# A nanobody against a bacterial zinc-finger domain

The binder covers a surface built from short strands near the start of the target chain and a helix near its end. The strands mix nonpolar and charged side chains, while the helix presents a mostly nonpolar face. The target is a bacterial transcription factor zinc-finger domain-containing protein, possibly just one domain of it, and the binder is a 122-residue nanobody (VHH).

Target sequence: MIPVCPKCDVPLLILRFQEVEVDYCDRCRGLWLDAGEIEELLGPQRDDMLVRALNQPAEARPTRYLCPRCDQPLHEIPVLDVKLDRCPTGHGLWFDDGELRRVLARGGAQESVAYLNALFGKT

Starting nanobody: QVQLQESGGGLVQPGGSLRLSCSASGSISGFDLMGWYRQALGKQRELVANIFSLNIEAYIDSVKGRFTISRDNAKNMVYLQMNSLKPEDTAVYFCNAVKDISRRGDPEYQYWGQGTQVTVSS

Structure prediction before any mutation:
């Protein structure tokens, strides 16, 4: 089955992005990262509080948007000044346009931010 | 202005391989996005693979793991290595270049080759 964008219901593209494969929606510019991939992009000097927020304990805050891996409702989690969508069974995270850039910039992952600029354009 | 010319198409059996090349008449180092599209008879042109600046690669699901896009800015070349070819890969393949990714919807910022035929038939 081809994974689809939780927001747009169109097929996701497969991106090879700094040694990881992520799923990308060309329509809304959102990104799906499988579990563990955000830590890879943040790198070894990542902010422990940021990682802890990304892995915060489960809390039932379901949305209408479905996990691209299992079709269970994604649950909203607060991270920094954004609300991310997380699979309750641990498959990964959905980032709306601009959200991954914001998280990576806060975490000091400037090389990863430069790669996001290649996808979305410079301002 | 850049002109693009594809080569490397042909007839191949299922399971075979082909390598498409796209030669540019000018520098491609300033282009944000290069890519390969394909158009099967009676169908609309569809994206196959993109390569962004910093060599980020994107693929449609049906070719992932079988096709590899690459570019060589020094030679002004873009390649598509196609392995494990299937009959449904039969199409005319077009090279595409976009100067400014923020303007990729504007035809004045897009350049296209003439296409090369790939036929996968037993």
């Amino acid at each position: 089955m081809i994974p689809v964008c939780p927001k747009c219901d169109v097929p996701l593209l497969i991106l090879r992005f700094q040694e990881v494969e992520v799923d990308y929606c060309d329509r809304c510019r959102g990104l799906w990262l499988d579990a563990g991939e955000i830590e890879e992009l943040l790198g070894p000097q990542r902010d422990d509080m940021l990682v802890r927020a990304l892995n915060q304990p489960a809390e039932a805050r379901p949305t209408r948007y479905l996990c691209p891996r299992c079709d269970q409702p994604l649950h909203e989690i607060p991270v920094l000044d954004v609300k991310l969508d997380r699979c309750p069974t641990g498959h990964g995270l959905w980032f709306d346009d601009g959200e991954l850039r914001r998280v990576l910039a806060r975490g000091g992952a400037q090389e990863s931010v430069a790669y996001l600029n290649a996808l979305f354009g410079k301002t | 202005q850049v002109q693009l010319q594809e080569s490397g198409g042909g007839l191949v059996q299922p399971g075979g391989s082909l390598r498409l090349s796209c030669s540019a008449s000018g520098s491609i180092s300033g282009f944000d996005l290069m890519g390969w599209y394909r158009q099967a008879l009676g169908k609309q042109r569809e994206l196959v693979a993109n390569i962004f600046s910093l060599n980020i690669e994107a693929y449609i699901d049906s070719v992932k793991g079988r096709f590899t896009i690459s570019r060589d800015n020094a030679k002004n070349m873009v390649y598509l290595q196609m392995n494990s070819l299937k009959p449904e890969d039969t199409a005319v393949y077009f090279c595409n270049a976009v100067k400014d990714i923020s303007r990729r919807g504007d035809p004045e910022y897009q350049y296209w080759g003439q296409g090369t035929q790939v036929t996968v038939s037993s």

Residues are numbered sequentially along each chain, not by an antibody scheme. All structures here are computed, and every outcome is an estimate from the modelled interface rather than a measurement.

In the starting model, the binder's CDR2 loop runs beside target I14 to R16 and reaches across to Y115 and L119 in the helix. CDR3 meets target L119 and D26, and framework residues touch L13, I14 and E21. Mutations are always in the binder, and each candidate is made from and compared with the best design so far.

## The helix edge and the CDR3 arginine

S53M leaves predicted binding about where it was. The serine in CDR2 only grazes target A118, whereas methionine rests against it, and binder R104 is no longer close to the like charge of target R29. Both changes look helpful, so the contacts do not explain the lack of a gain. The starting design stays in place.

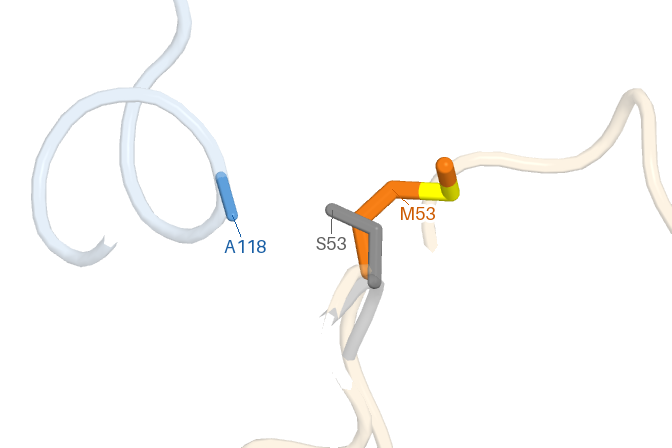
S53M beside target A118, with the old side chain in gray, the new one in orange and target residues in blue. Only one of the repeated predictions is pictured each time, with dashes for its possible hydrogen bonds; the discussion ignores those that don't recur across predictions.

R104I is predicted to bind far more weakly. This CDR3 arginine forms a salt bridge with target D26, although it also lies near the positive R29. The candidate cannot be placed on the target with confidence, so its contacts are unknown. Isoleucine has no charge to offer D26, and losing that attraction plausibly outweighs any relief from R29.

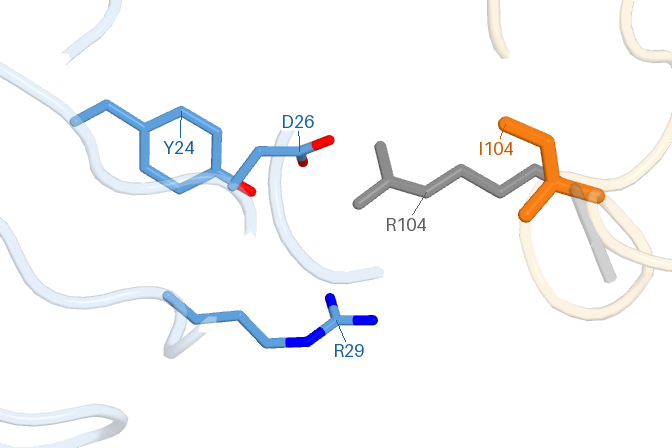
R104I laid onto the earlier design's pose, with target Y24, D26 and R29.

With R104G, computed binding drops steeply, and the pose is uncertain here too. Glycine removes the side chain that reaches target D26 and makes the loop more flexible. Since a bulky nonpolar residue and no side chain at all fare similarly, the likely common cause is the missing long, positive, hydrogen-bonding group. R104 stays.

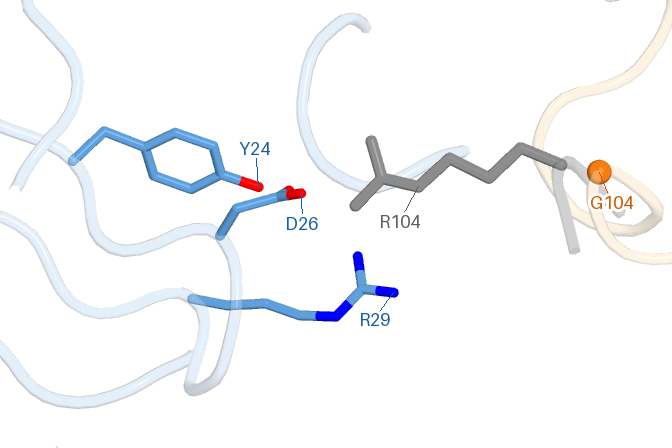
R104G overlaid on the earlier pose, near target Y24, D26 and R29.

## CDR2 along the target strand

E57D is computed to be unfavorable. Binder E57 holds target R16 in two ways, through a hydrogen bond between backbones and through a salt bridge. Aspartate keeps the charge but is one carbon shorter, and it may be unable to reach the arginine while the backbones stay paired. This is tentative, because the candidate has no reliable pose.

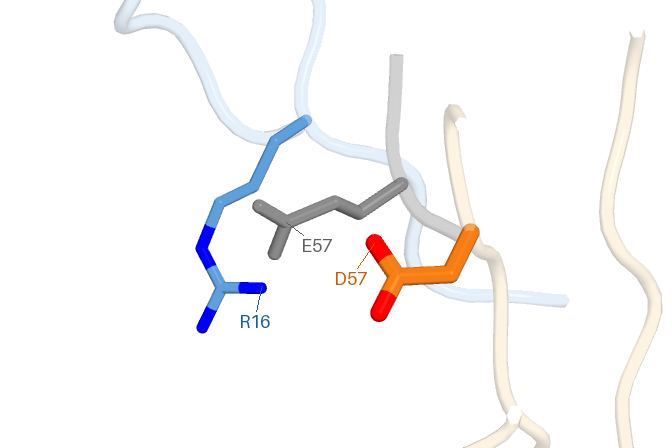
E57D next to target R16.

I56T is predicted to bind much worse. The isoleucine lies against Y115 and L119 on the target helix, while the threonine variant yields no trustworthy arrangement. Threonine has a similar branched shape but is smaller and carries a hydroxyl, which probably suits this greasy surface poorly.

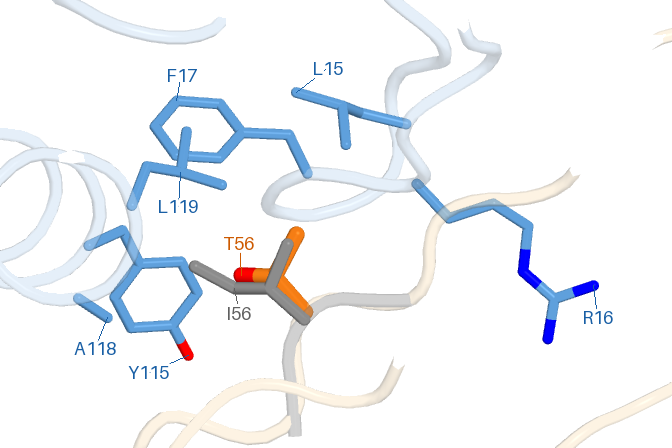
I56T placed on the earlier design's pose, among target L15, R16, F17, Y115, A118 and L119.

Computed binding goes up with Y59F. The tyrosine makes a backbone hydrogen bond to target I14, and phenylalanine keeps it while also settling against I14 and R16. The only chemical difference is the hydroxyl, whose removal may let the ring sit closer to the nonpolar parts of those side chains. This candidate becomes the best design so far, and F59 is carried forward.

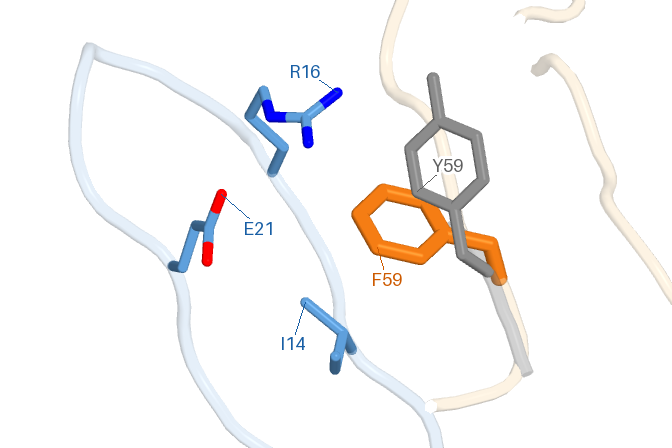
Y59F with target I14, R16 and E21.

I56N is computed to be strongly unfavorable. In the design carrying F59, binder I56 touches target F17 and Y115, linking a strand to the helix. With asparagine, the model finds no convincing pose. As with threonine, a polar group replaces hydrocarbon, which suggests that the space between these aromatic rings needs a nonpolar occupant.

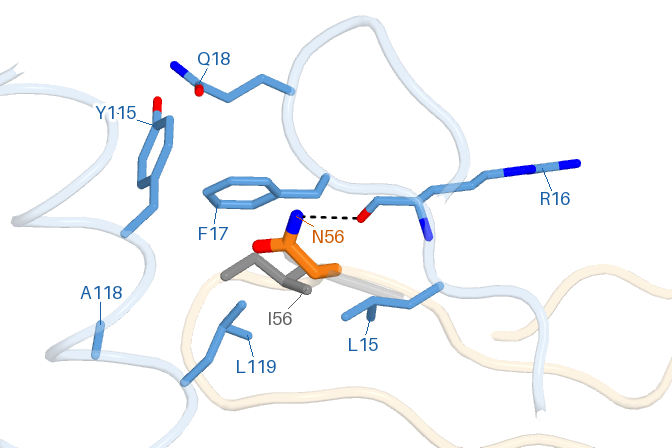
I56N surrounded by target L15, R16, F17, Q18, Y115, A118 and L119.

## The end of the helix and the face of the strands

I101L is predicted to bind more weakly. In the best design so far, this CDR3 isoleucine brushes target A118, L119, F120 and G121, while leucine keeps only a faint touch on L119. The two residues are the same size, but leucine branches farther from the backbone, and that shape appears to follow the end of the helix less well.

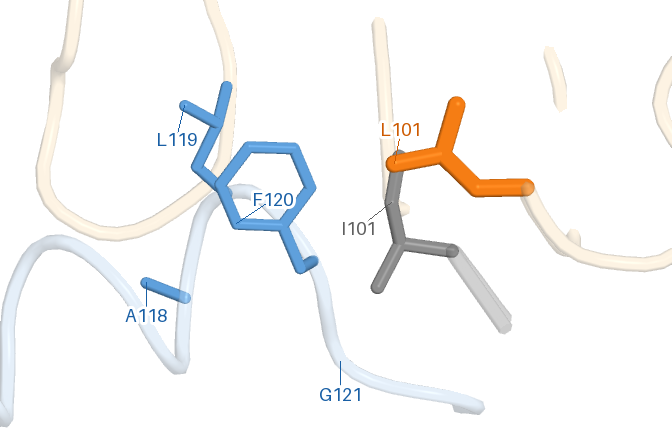
I101L near target A118, L119, F120 and G121.

F52D sends computed binding sharply down. The phenylalanine in CDR2 leans on target L119, and the aspartate variant cannot be positioned reliably. Losing the broad ring probably costs that nonpolar contact, and a carboxylate beside a leucine would have little to compensate it for leaving water.

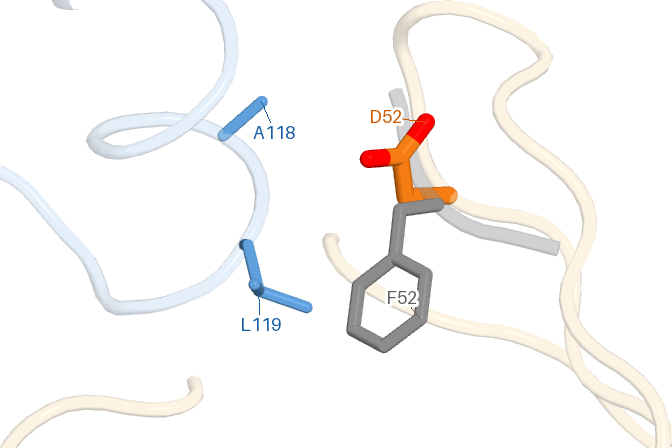
F52D superimposed on the earlier pose, with target A118 and L119.

I101V is predicted to bind more tightly. Where isoleucine only skims the end of the target helix, valine makes firm contact with L119 and F120, and binder L54 gains a contact with target A114. Valine keeps the branch next to the backbone but is one carbon smaller, which may let the binder sit closer to the helix. Read together with leucine, this points to a compact, early-branching side chain. V101 joins F59 in the best design so far.

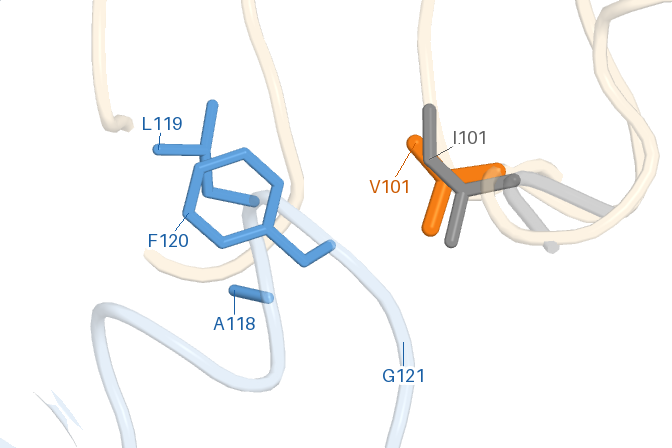
I101V against target A118, L119, F120 and G121.

A58L is computed to be favorable. The alanine in CDR2 makes only glancing contact with target I14 and L15, while leucine reaches L13, L15 and Y24, apparently filling a nonpolar space on the face of the strands. Elsewhere, binder R104 gains a hydrogen bond to the backbone of target L119, and framework L47 loses its contact with target L13. L58 is kept, alongside F59 and V101.

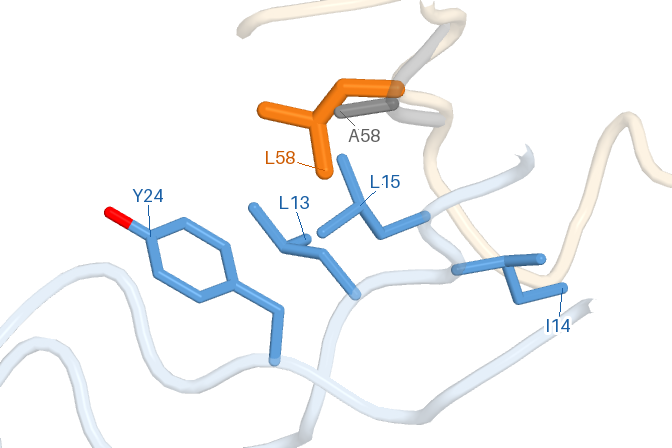
A58L with target L13, I14, L15 and Y24.

S102T is predicted to bind far worse. This CDR3 serine has just a light touch on target F120, and the threonine variant has no dependable pose. So little contact does not explain so large a loss. The extra methyl group might crowd the loop or alter its shape, shifting binder V101 and R104 on either side.

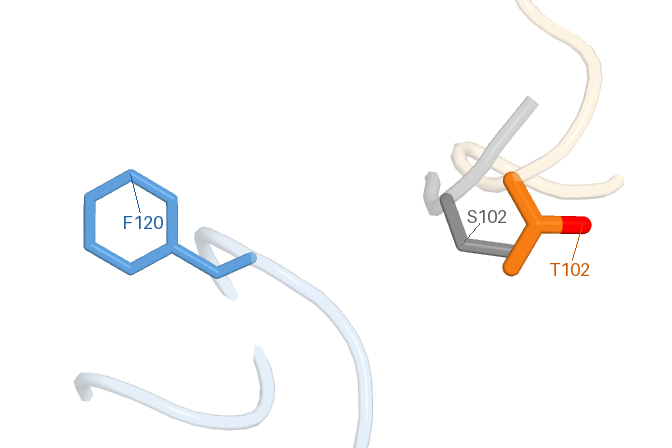
S102T laid onto the earlier design's pose, beside target F120.

## The aromatic and aliphatic side chains of CDR2

Computed binding falls a long way with F59L. Binder F59 lies against target I14 and R16 and hydrogen-bonds to the I14 backbone, but the leucine variant's placement is too uncertain to show what survives. Leucine is nonpolar and has the same backbone groups, so the likely loss is the flat ring, which tyrosine and phenylalanine both provide.

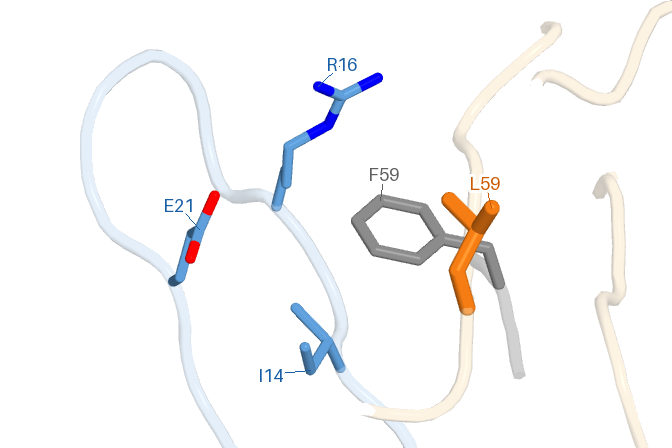
F59L near target I14, R16 and E21.

F52M is predicted to bind much more weakly. The ring that meets target L119 gives way to a flexible chain, and no credible pose emerges. Methionine is nonpolar, so charge alone cannot account for the losses at this position. Both it and aspartate lack the rigid aromatic surface, which may support the binder's own loops as well as contact the helix.

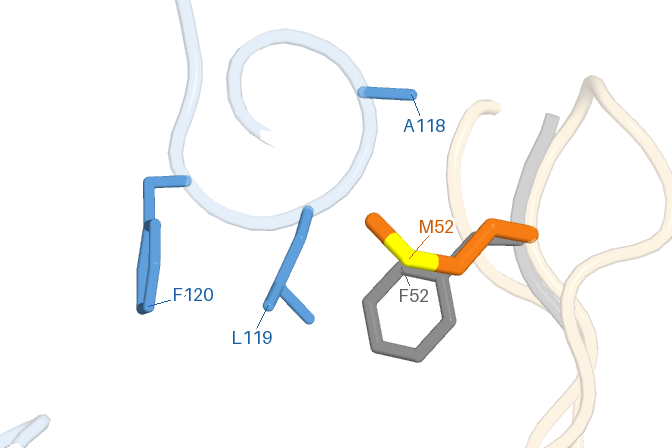
F52M overlaid on the earlier pose, with target A118, L119 and F120.

L58F is computed to be very unfavorable. Binder L58 nestles among target L13, L15 and Y24, while the phenylalanine variant cannot be docked with any certainty. The series from alanine through leucine to phenylalanine suggests a space of limited size. An oversized ring here could also disturb the backbone pairing of neighboring binder residues 57 and 59.

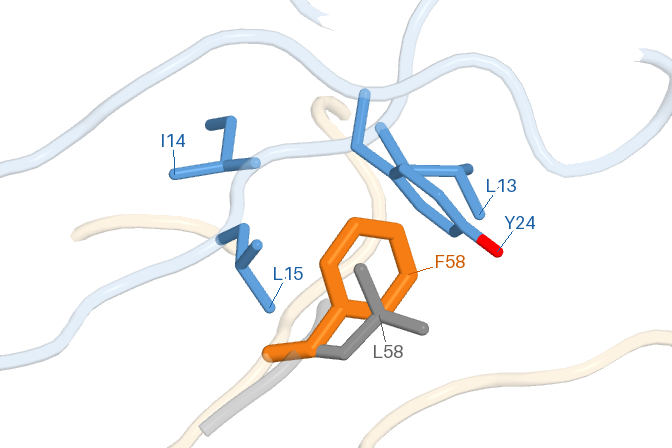
L58F placed on the earlier design's pose, among target L13, I14, L15 and Y24.

## The rim at target A118

With S53D, predicted binding is far weaker. Aspartate grazes target A118 just as serine does, and the differences appear elsewhere. Binder L54 loses target A114, V101 loses L119, and R104 loses the hydrogen bond it makes to Y24 in the best design so far. A charge with no partner at this nonpolar edge may shift the binder enough to loosen both loops.

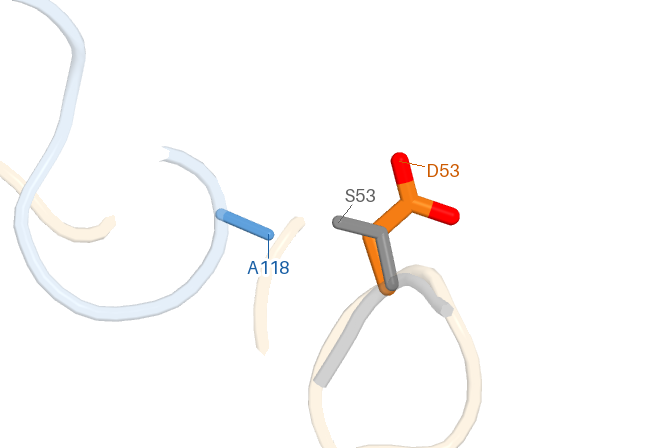
S53D beside target A118.

S53R is predicted to bind worse, though the loss is smaller than with aspartate. Arginine also makes only marginal contact with target A118, while binder L54 loses A114 and R104 loses its hydrogen bond to the L119 backbone. Methionine was tolerated here in the starting design, so charge of either sign seems a likelier problem than length. S53 stays.

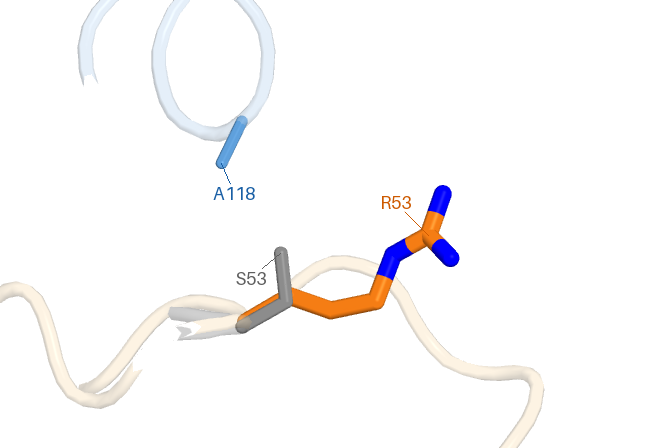
S53R next to target A118.

L54V brings a large drop in computed binding. The leucine spans target A114, Y115 and A118, whereas the shorter valine reaches only A118. Binder V101 also loses its contact with target L119 and R104 its hydrogen bond to that residue's backbone, and the return of the framework L47 contact with target L13 does not make up for them. Leucine's reach seems necessary to keep the binder seated along the helix, so it is retained.

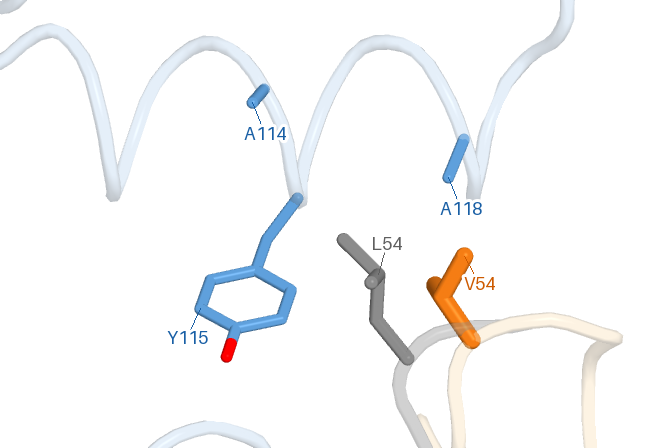
L54V with target A114, Y115 and A118.

## What the target wants from a binder

The best design overall is A58L/Y59F/I101V, which is predicted to bind far better than the starting nanobody and has a confidently modelled interface.

Final nanobody: QVQLQESGGGLVQPGGSLRLSCSASGSISGFDLMGWYRQALGKQRELVANIFSLNIELFIDSVKGRFTISRDNAKNMVYLQMNSLKPEDTAVYFCNAVKDVSRRGDPEYQYWGQGTQVTVSS

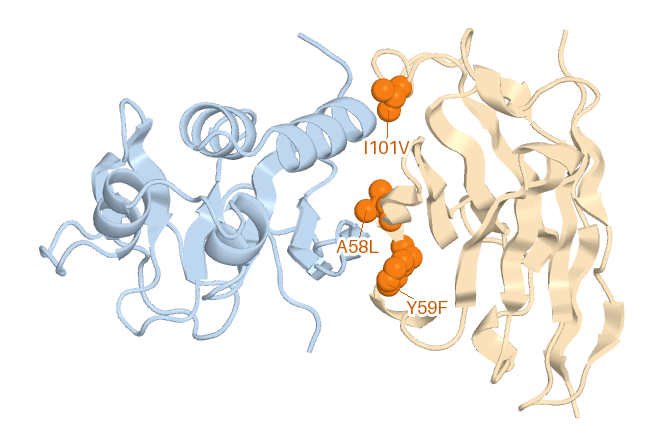
The whole final complex, with the target in pale blue, the binder in pale orange and the side chains that differ from the start as orange spheres.

Along the target strands, the predictions favor a CDR2 that pairs backbone to backbone with I14 and R16. Binder position 57 does better with glutamate, long enough for the salt bridge to R16, than with aspartate. Position 58 favors a medium-sized aliphatic residue, leucine, against L13, L15 and Y24, and position 59 favors an aromatic ring without a hydroxyl over I14 and R16. In the final model, framework D61 also touches target I2 and I14, and K64 touches I14 and forms a salt bridge with E21, but neither position was varied.

At the helix, the predictions favor nonpolar side chains of particular shapes. Binder F52 and the compact V101 meet target L119, L54 stretches across A114, Y115 and A118, and I56 joins Y115 to L15 and F17 on the strands. Position 104 favors arginine. It begins in a salt bridge with target D26 and, in the final model, hydrogen-bonds to Y24 and the L119 backbone, while still lying near R29.

The predictions argue against polar residues at binder position 56, charges at 53, loss of the ring at 52 or 59, and loss of the arginine at 104. They also disfavor a shorter side chain at 54, a bulky ring at 58, leucine at 101 and threonine at 102. Because many of these substitutions leave the pose uncertain, the structural reasons remain inferences. Overall, the computed preference is for nonpolar side chains matched closely in size and shape to their sites, since a difference of one carbon can move predicted binding in either direction.